User: An arginine on a loop, with a tyrosine on a helix nearby, marks a site on a PadR family transcriptional regulator. How does this 76-residue minibinder meet it?

Target: MPKKSMENLTESMLYVLMAFHCRPMCGIEVAAFLDTLTKGRVQMGPATLYTILGKFEKEHYLQEIHVEGRKRTYRITERGELAYAQELERLRTCLADAQRLPPPAIPQPESPVTDPTPTPTHAPA

Starting binder: GMSEREATAKFMKLLQELLGMLEDQGSGRLERAANTMMNIFMAAKSLDEARAKIERVARKNGLDKEFKDFERKLDQ

In silico complex, binder last:
Amino acid sequence: MPKKSMENLTESMLYVLMAFHCRPMCGIEVAAFLDTLTKGRVQMGPATLYTILGKFEKEHYLQEIHVEGRKRTYRITERGELAYAQELERLRTCLADAQRLPPPAIPQPESPVTDPTPTPTHAPA
Amino acid sequence: GMSEREATAKFMKLLQELLGMLEDQGSGRLERAANTMMNIFMAAKSLDEARAKIERVARKNGLDKEFKDFERKLDQ
Repeated sequence: MPKKSMENLTESMLYVLMAFHCRPMCGIEVAAFLDTLTKGRVQMGPATLYTILGKFEKEHYLQEIHVEGRKRTYRITERGELAYAQELERLRTCLADAQRLPPPAIPQPESPVTDPTPTPTHAPA
Repeated sequence: GMSEREATAKFMKLLQELLGMLEDQGSGRLERAANTMMNIFMAAKSLDEARAKIERVARKNGLDKEFKDFERKLDQ
């Protein structure tokens, strides 16, 4: 089912709102803020970032408050704060549900194998 | 004419639209092209320089029609 505009936020969209929840910013500041906040885990290419800014302005989650050359500064609106809070509540509920799960069942072993099992290699990452 | 501030804002807005369209196609190659185009815009010393360099990226990636549509809107 196709989503209606801004009904569900992607992770990138949530983090952009998270940045603006803290203070007004331009795009370069958002990228730097999120890189620092997440210690590099959330890295967004400039195309993705500026596409999100345009979408959020169109949806009235952000409002442009200053323009200087190529630097456009936005603030979060009341609509944007609500969208941010709703997404956090959705994620909190998901986490709470997951934390109530019983431990996973241990799979029944198949018939014994006669040769030593090679140790699977997991790359650290 | 349009002031340099107004022209820059128009360029940015139309570029944002182009880049969103490229990302919607879901291709990693087009995503890299889109990132390159935005980086060009942010680093260029003039809108004429940005336009020329973005056109070259578009041509290299088979985006001639998309770039011409962008150009037409920019010149309106």

Advisor: Every structure and binding outcome here is predicted rather than measured. On the binder's first helix, Met12 and Gln16 lie against target Tyr50, while Leu19 and Glu23 meet target Ala47. On its second helix, Asn35 and Met38 cover target Pro46. Binder Phe41, Met42 and the loop residue Ala44 gather around target Arg70. This design is the parent sequence until a mutant outranks it.

User: What does binder Met42 to Glu do?

Advisor: It is predicted to bind worse. Methionine rests against target Arg70, and although glutamate could in principle pair with arginine, the mutant has no reliable placement. A nonpolar surface may suit this spot better than a charge.

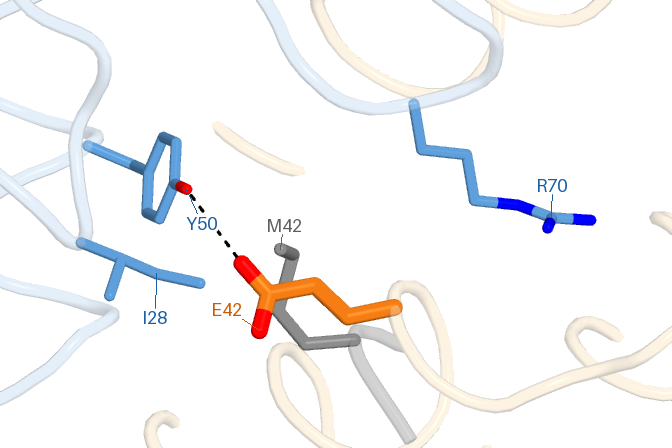
Met42 to Glu near target Ile28, Tyr50 and Arg70, with the old side chain gray, the new one orange and target residues blue. The close-ups each come from a single predicted structure, whose polar contacts are dashed; some don't hold up in repeat predictions, and the text doesn't count them.

User: And Glu23 to Arg?

Advisor: The predicted effect is strongly negative. Glutamate touches target Ala47 and hydrogen-bonds to the backbone and side chain of target Thr48. Arginine's position is uncertain, but a positive charge probably fits poorly at the start of a helix, where backbone NH groups are exposed.

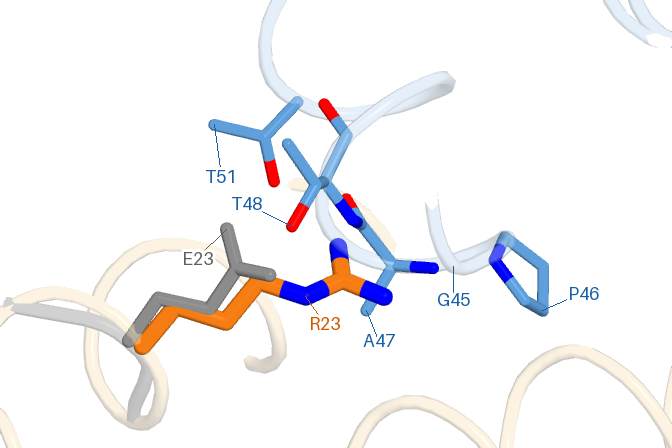
Glu23 to Arg, overlaid on the parent pose, near target Ala47, Thr48 and Thr51.

User: What about Gly20 to Asn, in the first helix?

Advisor: It is predicted to bind far worse. Glycine only grazes target Thr51, and the mutant finds no convincing pose, so the contacts leave this loss unexplained.

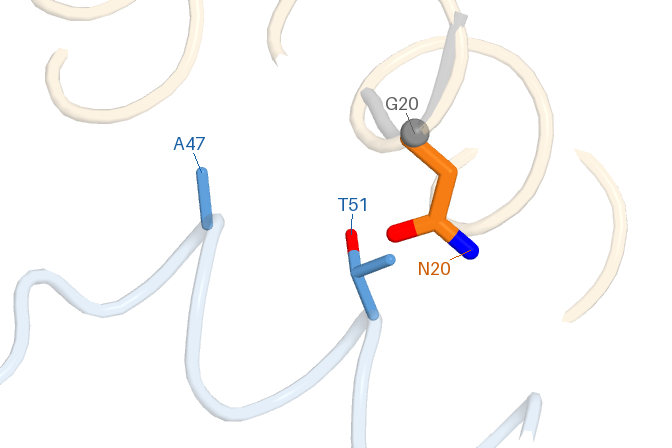
Gly20 to Asn, overlaid on the parent pose, near target Ala47 and Thr51.

User: How does Phe41 to Glu fare?

Advisor: The mutation is predicted to be damaging. Phenylalanine leans on target Arg70 and hydrogen-bonds to it through the binder backbone. The mutant cannot be placed confidently. Since glutamate offers the same backbone, the missing ring is a plausible cause.

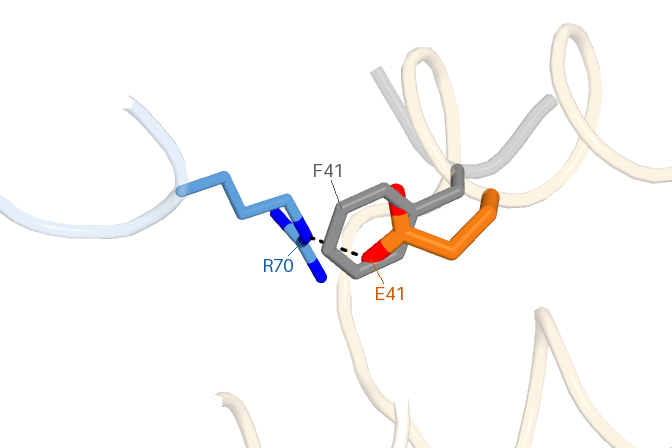
Phe41 to Glu beside target Arg70.

User: Suppose Gln16 to Val, Met38 to Tyr and Asn39 to Leu come together?

Advisor: They are predicted to be tolerated, with about the same binding, so the parent sequence stays. Val16 loses glutamine's hydrogen bond to the target Tyr50 backbone but touches that residue and Ala47. Tyr38 keeps target Pro46 and trades Tyr50 for Ile28, while Leu39 gives up a faint contact with Pro46. The binder also shifts, bringing its Leu19 onto target Pro46 and its Glu23 onto Gly45. Gains and losses may cancel.

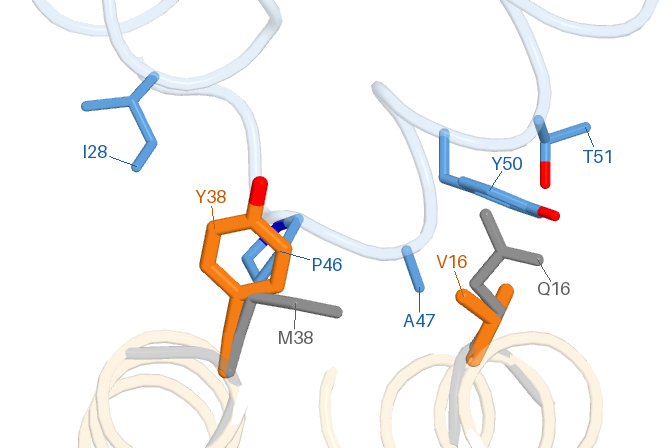
Gln16 to Val and Met38 to Tyr, with the old binder overlaid on the new pose, near target Ile28, Pro46, Ala47 and Tyr50.

User: What of Arg5 to Met, Leu19 to Phe and Asn35 to Ser?

Advisor: This mutant is predicted to bind worse. In the parent sequence, Arg5 on the first helix brushes target Val67, Leu19 meets target Ala47, and Asn35 hydrogen-bonds to that alanine's backbone. No dependable pose emerges, and no single mutation can be blamed.

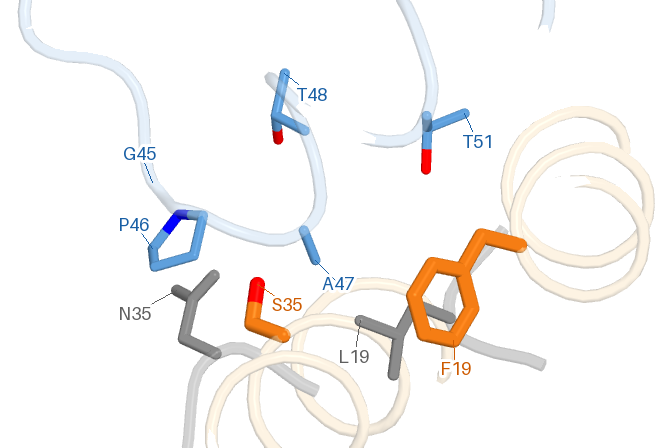
Asn35 to Ser and Leu19 to Phe near target Gly45, Pro46 and Ala47.

User: And Asn35 to Asp alone?

Advisor: It is predicted to be highly damaging. Asparagine sits against target Gly45 and Pro46 while bonding to the Ala47 backbone. Aspartate is similar in shape, yet yields no trustworthy pose, suggesting that this position needs a neutral side chain or a hydrogen-bond donor.

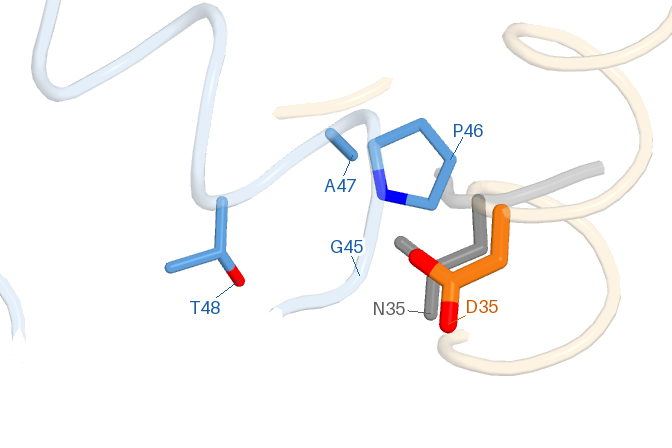
Asn35 to Asp near target Gly45, Pro46, Ala47 and Thr48.

User: What happens with Thr8 to Asn, Gln16 to Phe and Leu19 to Met?

Advisor: The predicted effect is sharply negative. These first-helix positions supply, respectively, a light touch on target Gly69 and Arg70, the bond to the Tyr50 backbone, and contact with Ala47. The new arrangement is unresolved, and the mutations' effects cannot be separated.

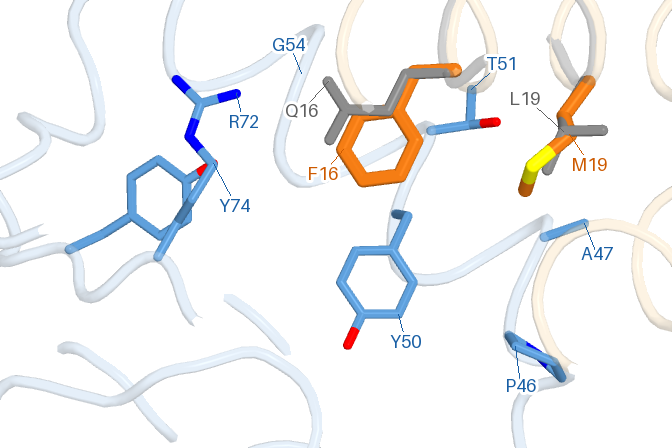
Gln16 to Phe and Leu19 to Met, overlaid on the parent pose, near target Ala47, Tyr50 and Thr51.

User: What about Lys53 to Met, in the third helix?

Advisor: It is predicted to bind far better and becomes the parent sequence. Neither side chain makes lasting contact with the target, so direct contacts do not explain the gain. Methionine might stabilize the binder's own helical bundle.

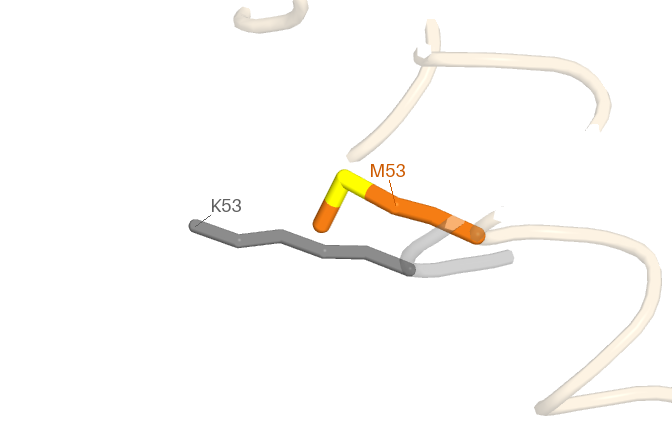
Lys53 to Met, with no target residue close enough to draw.

User: And Ala44 to Tyr?

Advisor: This mutant is predicted to bind much worse. The backbone hydrogen bond to target Arg70 survives, and binder Lys45 adds its own, so the contacts do not account for the decline. Perhaps the bulky ring strains the binder's loop.

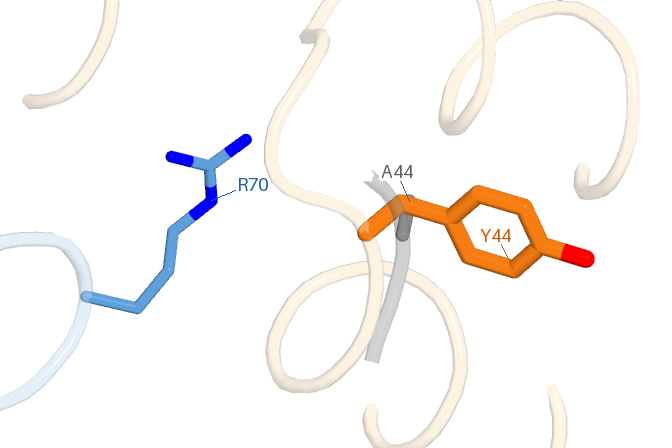
Ala44 to Tyr beside target Arg70.

User: How about Glu23 to Asn, Asn35 to Gln and Ser46 to Asn?

Advisor: Together they are predicted to be very damaging. Glu23 and Asn35 hydrogen-bond to target Thr48 and Ala47, whereas Ser46, in the binder's loop, scarcely reaches target Arg70. Altered side-chain lengths could misalign those bonds, but the mutant has no clear pose to confirm it.

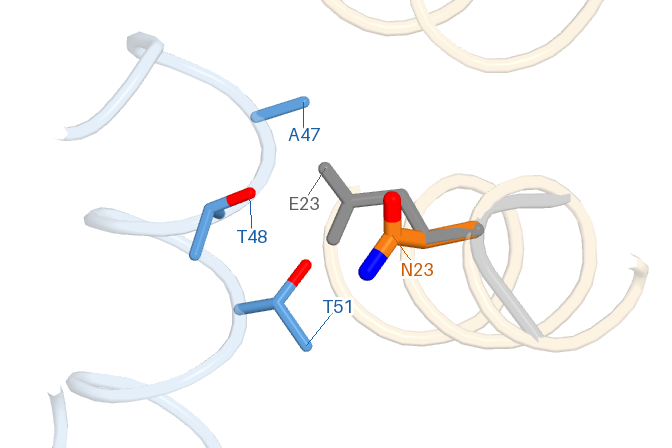
Glu23 to Asn, overlaid on the parent pose, near target Ala47, Thr48 and Thr51.

User: What do Gln16 to Met, Asn39 to Phe and Phe41 to Pro do?

Advisor: Their predicted effect is strongly negative. The mutant lacks the amide that bonds to target Tyr50 and the ring that meets Arg70, and adds bulk near Pro46. Its placement is uncertain. Proline may also distort the second helix, though its share is unknown.

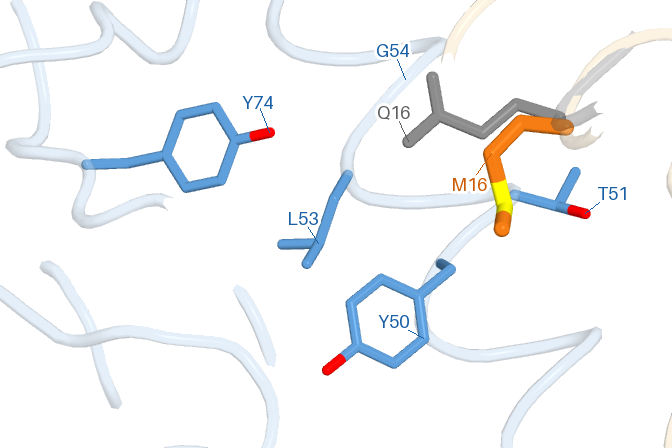
Gln16 to Met, overlaid on the parent pose, near target Tyr50, Thr51 and Gly54.

User: And Met38 to Phe?

Advisor: It is predicted to bind worse. The ring keeps methionine's contacts with target Pro46 and Tyr50 and adds Ala47, while binder Met12, Leu15 and Leu19 gain interactions with Tyr50. Extra contacts need not mean a better fit, and flexible methionine may settle here more easily.

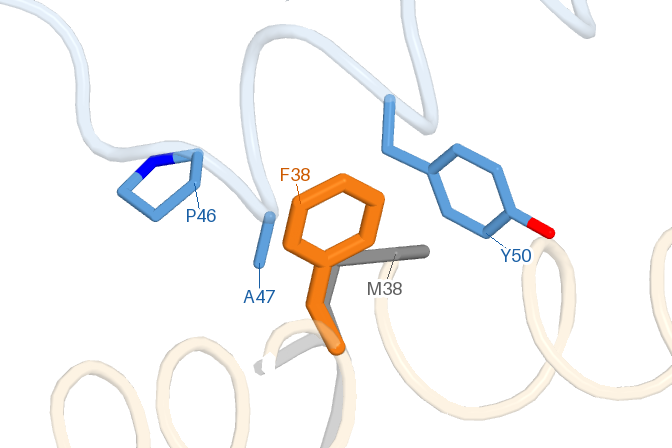
Met38 to Phe near target Pro46, Ala47 and Tyr50.

User: What does Gln16 to Met do by itself?

Advisor: It is predicted to be severely damaging. Methionine touches target Tyr50 but loses the hydrogen bond to its backbone. The first helix gains contacts with target Glu68, Gly69 and Arg70, while binder Glu23 stops pressing against Thr48. The lost bond may matter, although the mutant containing Val16 manages without it, with other mutations and a shifted pose.

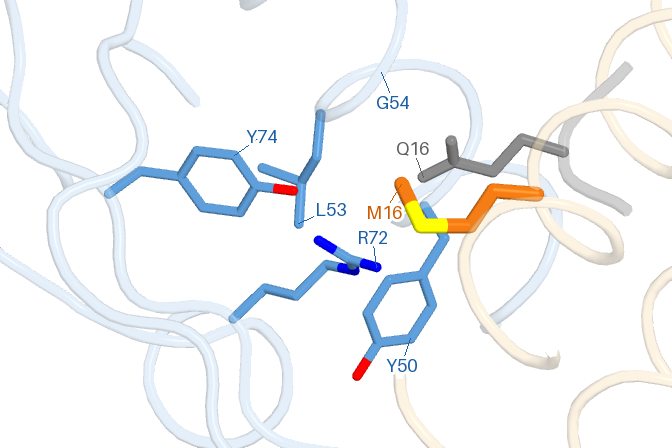
Gln16 to Met near target Tyr50, Leu53, Gly54 and Arg72.

User: How does Gly20 to Lys fare?

Advisor: It is predicted to bind far worse. Glycine's slight contact with target Thr51 gives way to no settled pose. Repulsion from nearby target Lys55 is possible, but would not explain the similar result with neutral asparagine. Added bulk may be costly here unless it brings a favorable interaction.

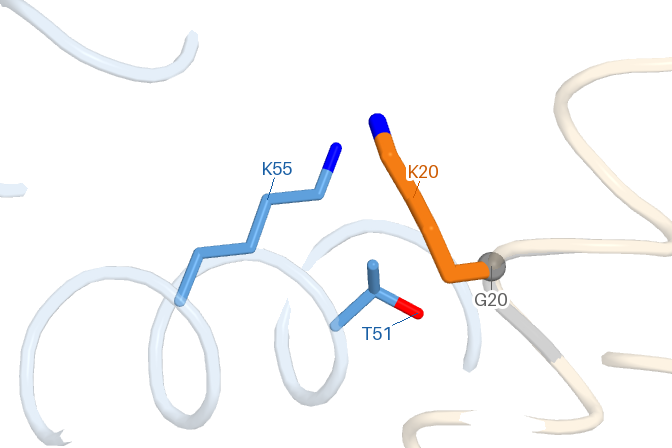
Gly20 to Lys, overlaid on the parent pose, near target Thr51 and Lys55.

User: What about Thr8 to Ala, Gly20 to Glu and Glu23 to Leu?

Advisor: The combination is predicted to be advantageous and becomes the parent sequence. Glu20 lies against target Thr51 and Lys55, forming a salt bridge with the lysine. Leu23 keeps contact with target Ala47 but gives up the bonds to Thr48. Ala8 only skims target Gly69, whereas threonine in the previous parent rests on Arg70. The salt bridge may outweigh these losses, but no mutant isolates it.

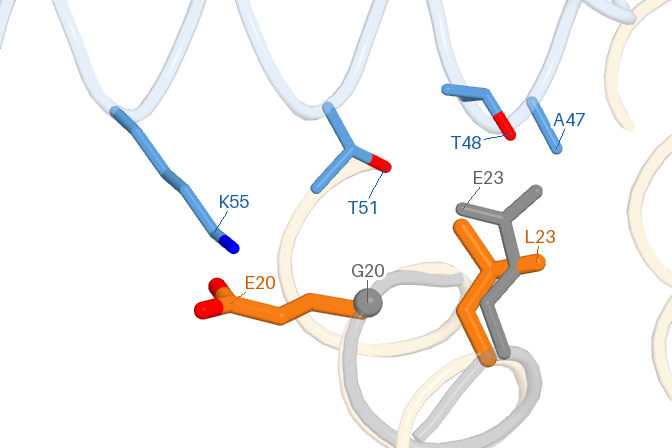
Glu23 to Leu and Gly20 to Glu near target Ala47, Thr48, Thr51 and Lys55.

User: And Ala8 to Thr?

Advisor: The predicted effect is positive, and the mutation is carried forward. Alanine hardly reaches target Gly69, while the larger, branched threonine restores contact with Arg70, which probably explains the gain. This also suggests that the preceding improvement comes from position 20, position 23 or both.

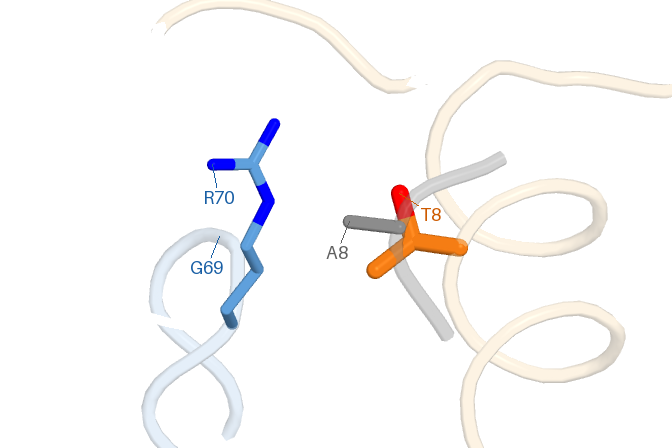
Ala8 to Thr near target Gly69 and Arg70.

User: What of Arg5 to His, Asn35 to Ser and Leu47 to Phe?

Advisor: This mutant is predicted to bind much worse. His5 sits more firmly on target Val67, and binder Phe47, in the third helix, stays at the fringe of target Arg70. Ser35 retains target Pro46 and the bond to Ala47 but loses Gly45, while binder Asn39 gains contact with Pro46. These modest changes do not clearly explain the drop or single out a mutation.

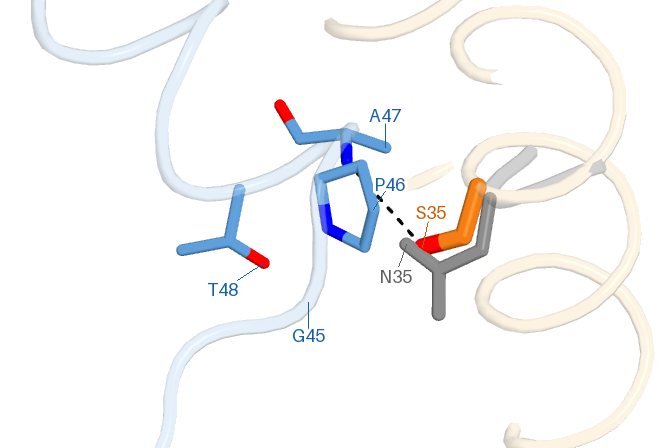
Asn35 to Ser near target Gly45, Pro46, Ala47 and Thr48.

User: Which design ranks best overall?

Advisor: The one carrying Gly20 to Glu, Glu23 to Leu and Lys53 to Met. It is predicted to bind far better than the start, with a confidently modelled interface.

Final binder: GMSEREATAKFMKLLQELLEMLLDQGSGRLERAANTMMNIFMAAKSLDEARAMIERVARKNGLDKEFKDFERKLDQ

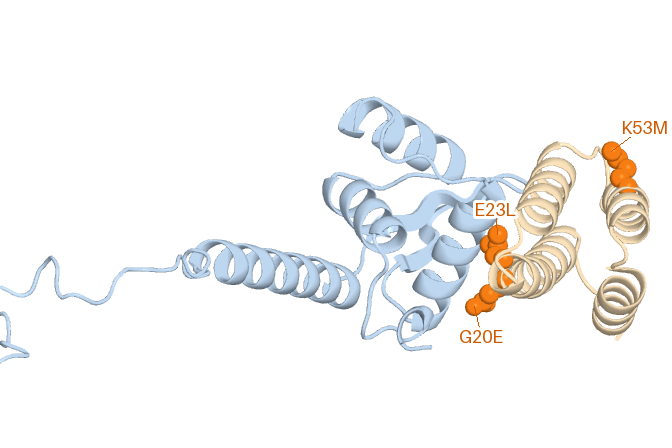
The final complex, with the target pale blue, the binder pale orange and side chains that differ from the start as orange spheres.

User: So what does this target want from a binder?

Advisor: The predictions favor surrounding target Arg70 with uncharged side chains, namely binder Thr8, Phe41 and Met42, backed by hydrogen bonds from the backbone of Phe41 and Ala44. At target Tyr50, they favor methionines at binder positions 12, 38 and 42, with Gln16 bonding to the target backbone. Around target Pro46 and Ala47, they favor the neutral amide of binder Asn35 and nonpolar Leu19. An acidic Glu20 facing target Lys55 does well in company with Leu23, and Met53 helps from outside the interface.

They disfavor acids at binder positions 35, 41 and 42, lysine or asparagine at 20, arginine at 23, methionine at 16, phenylalanine at 38 and tyrosine at 44.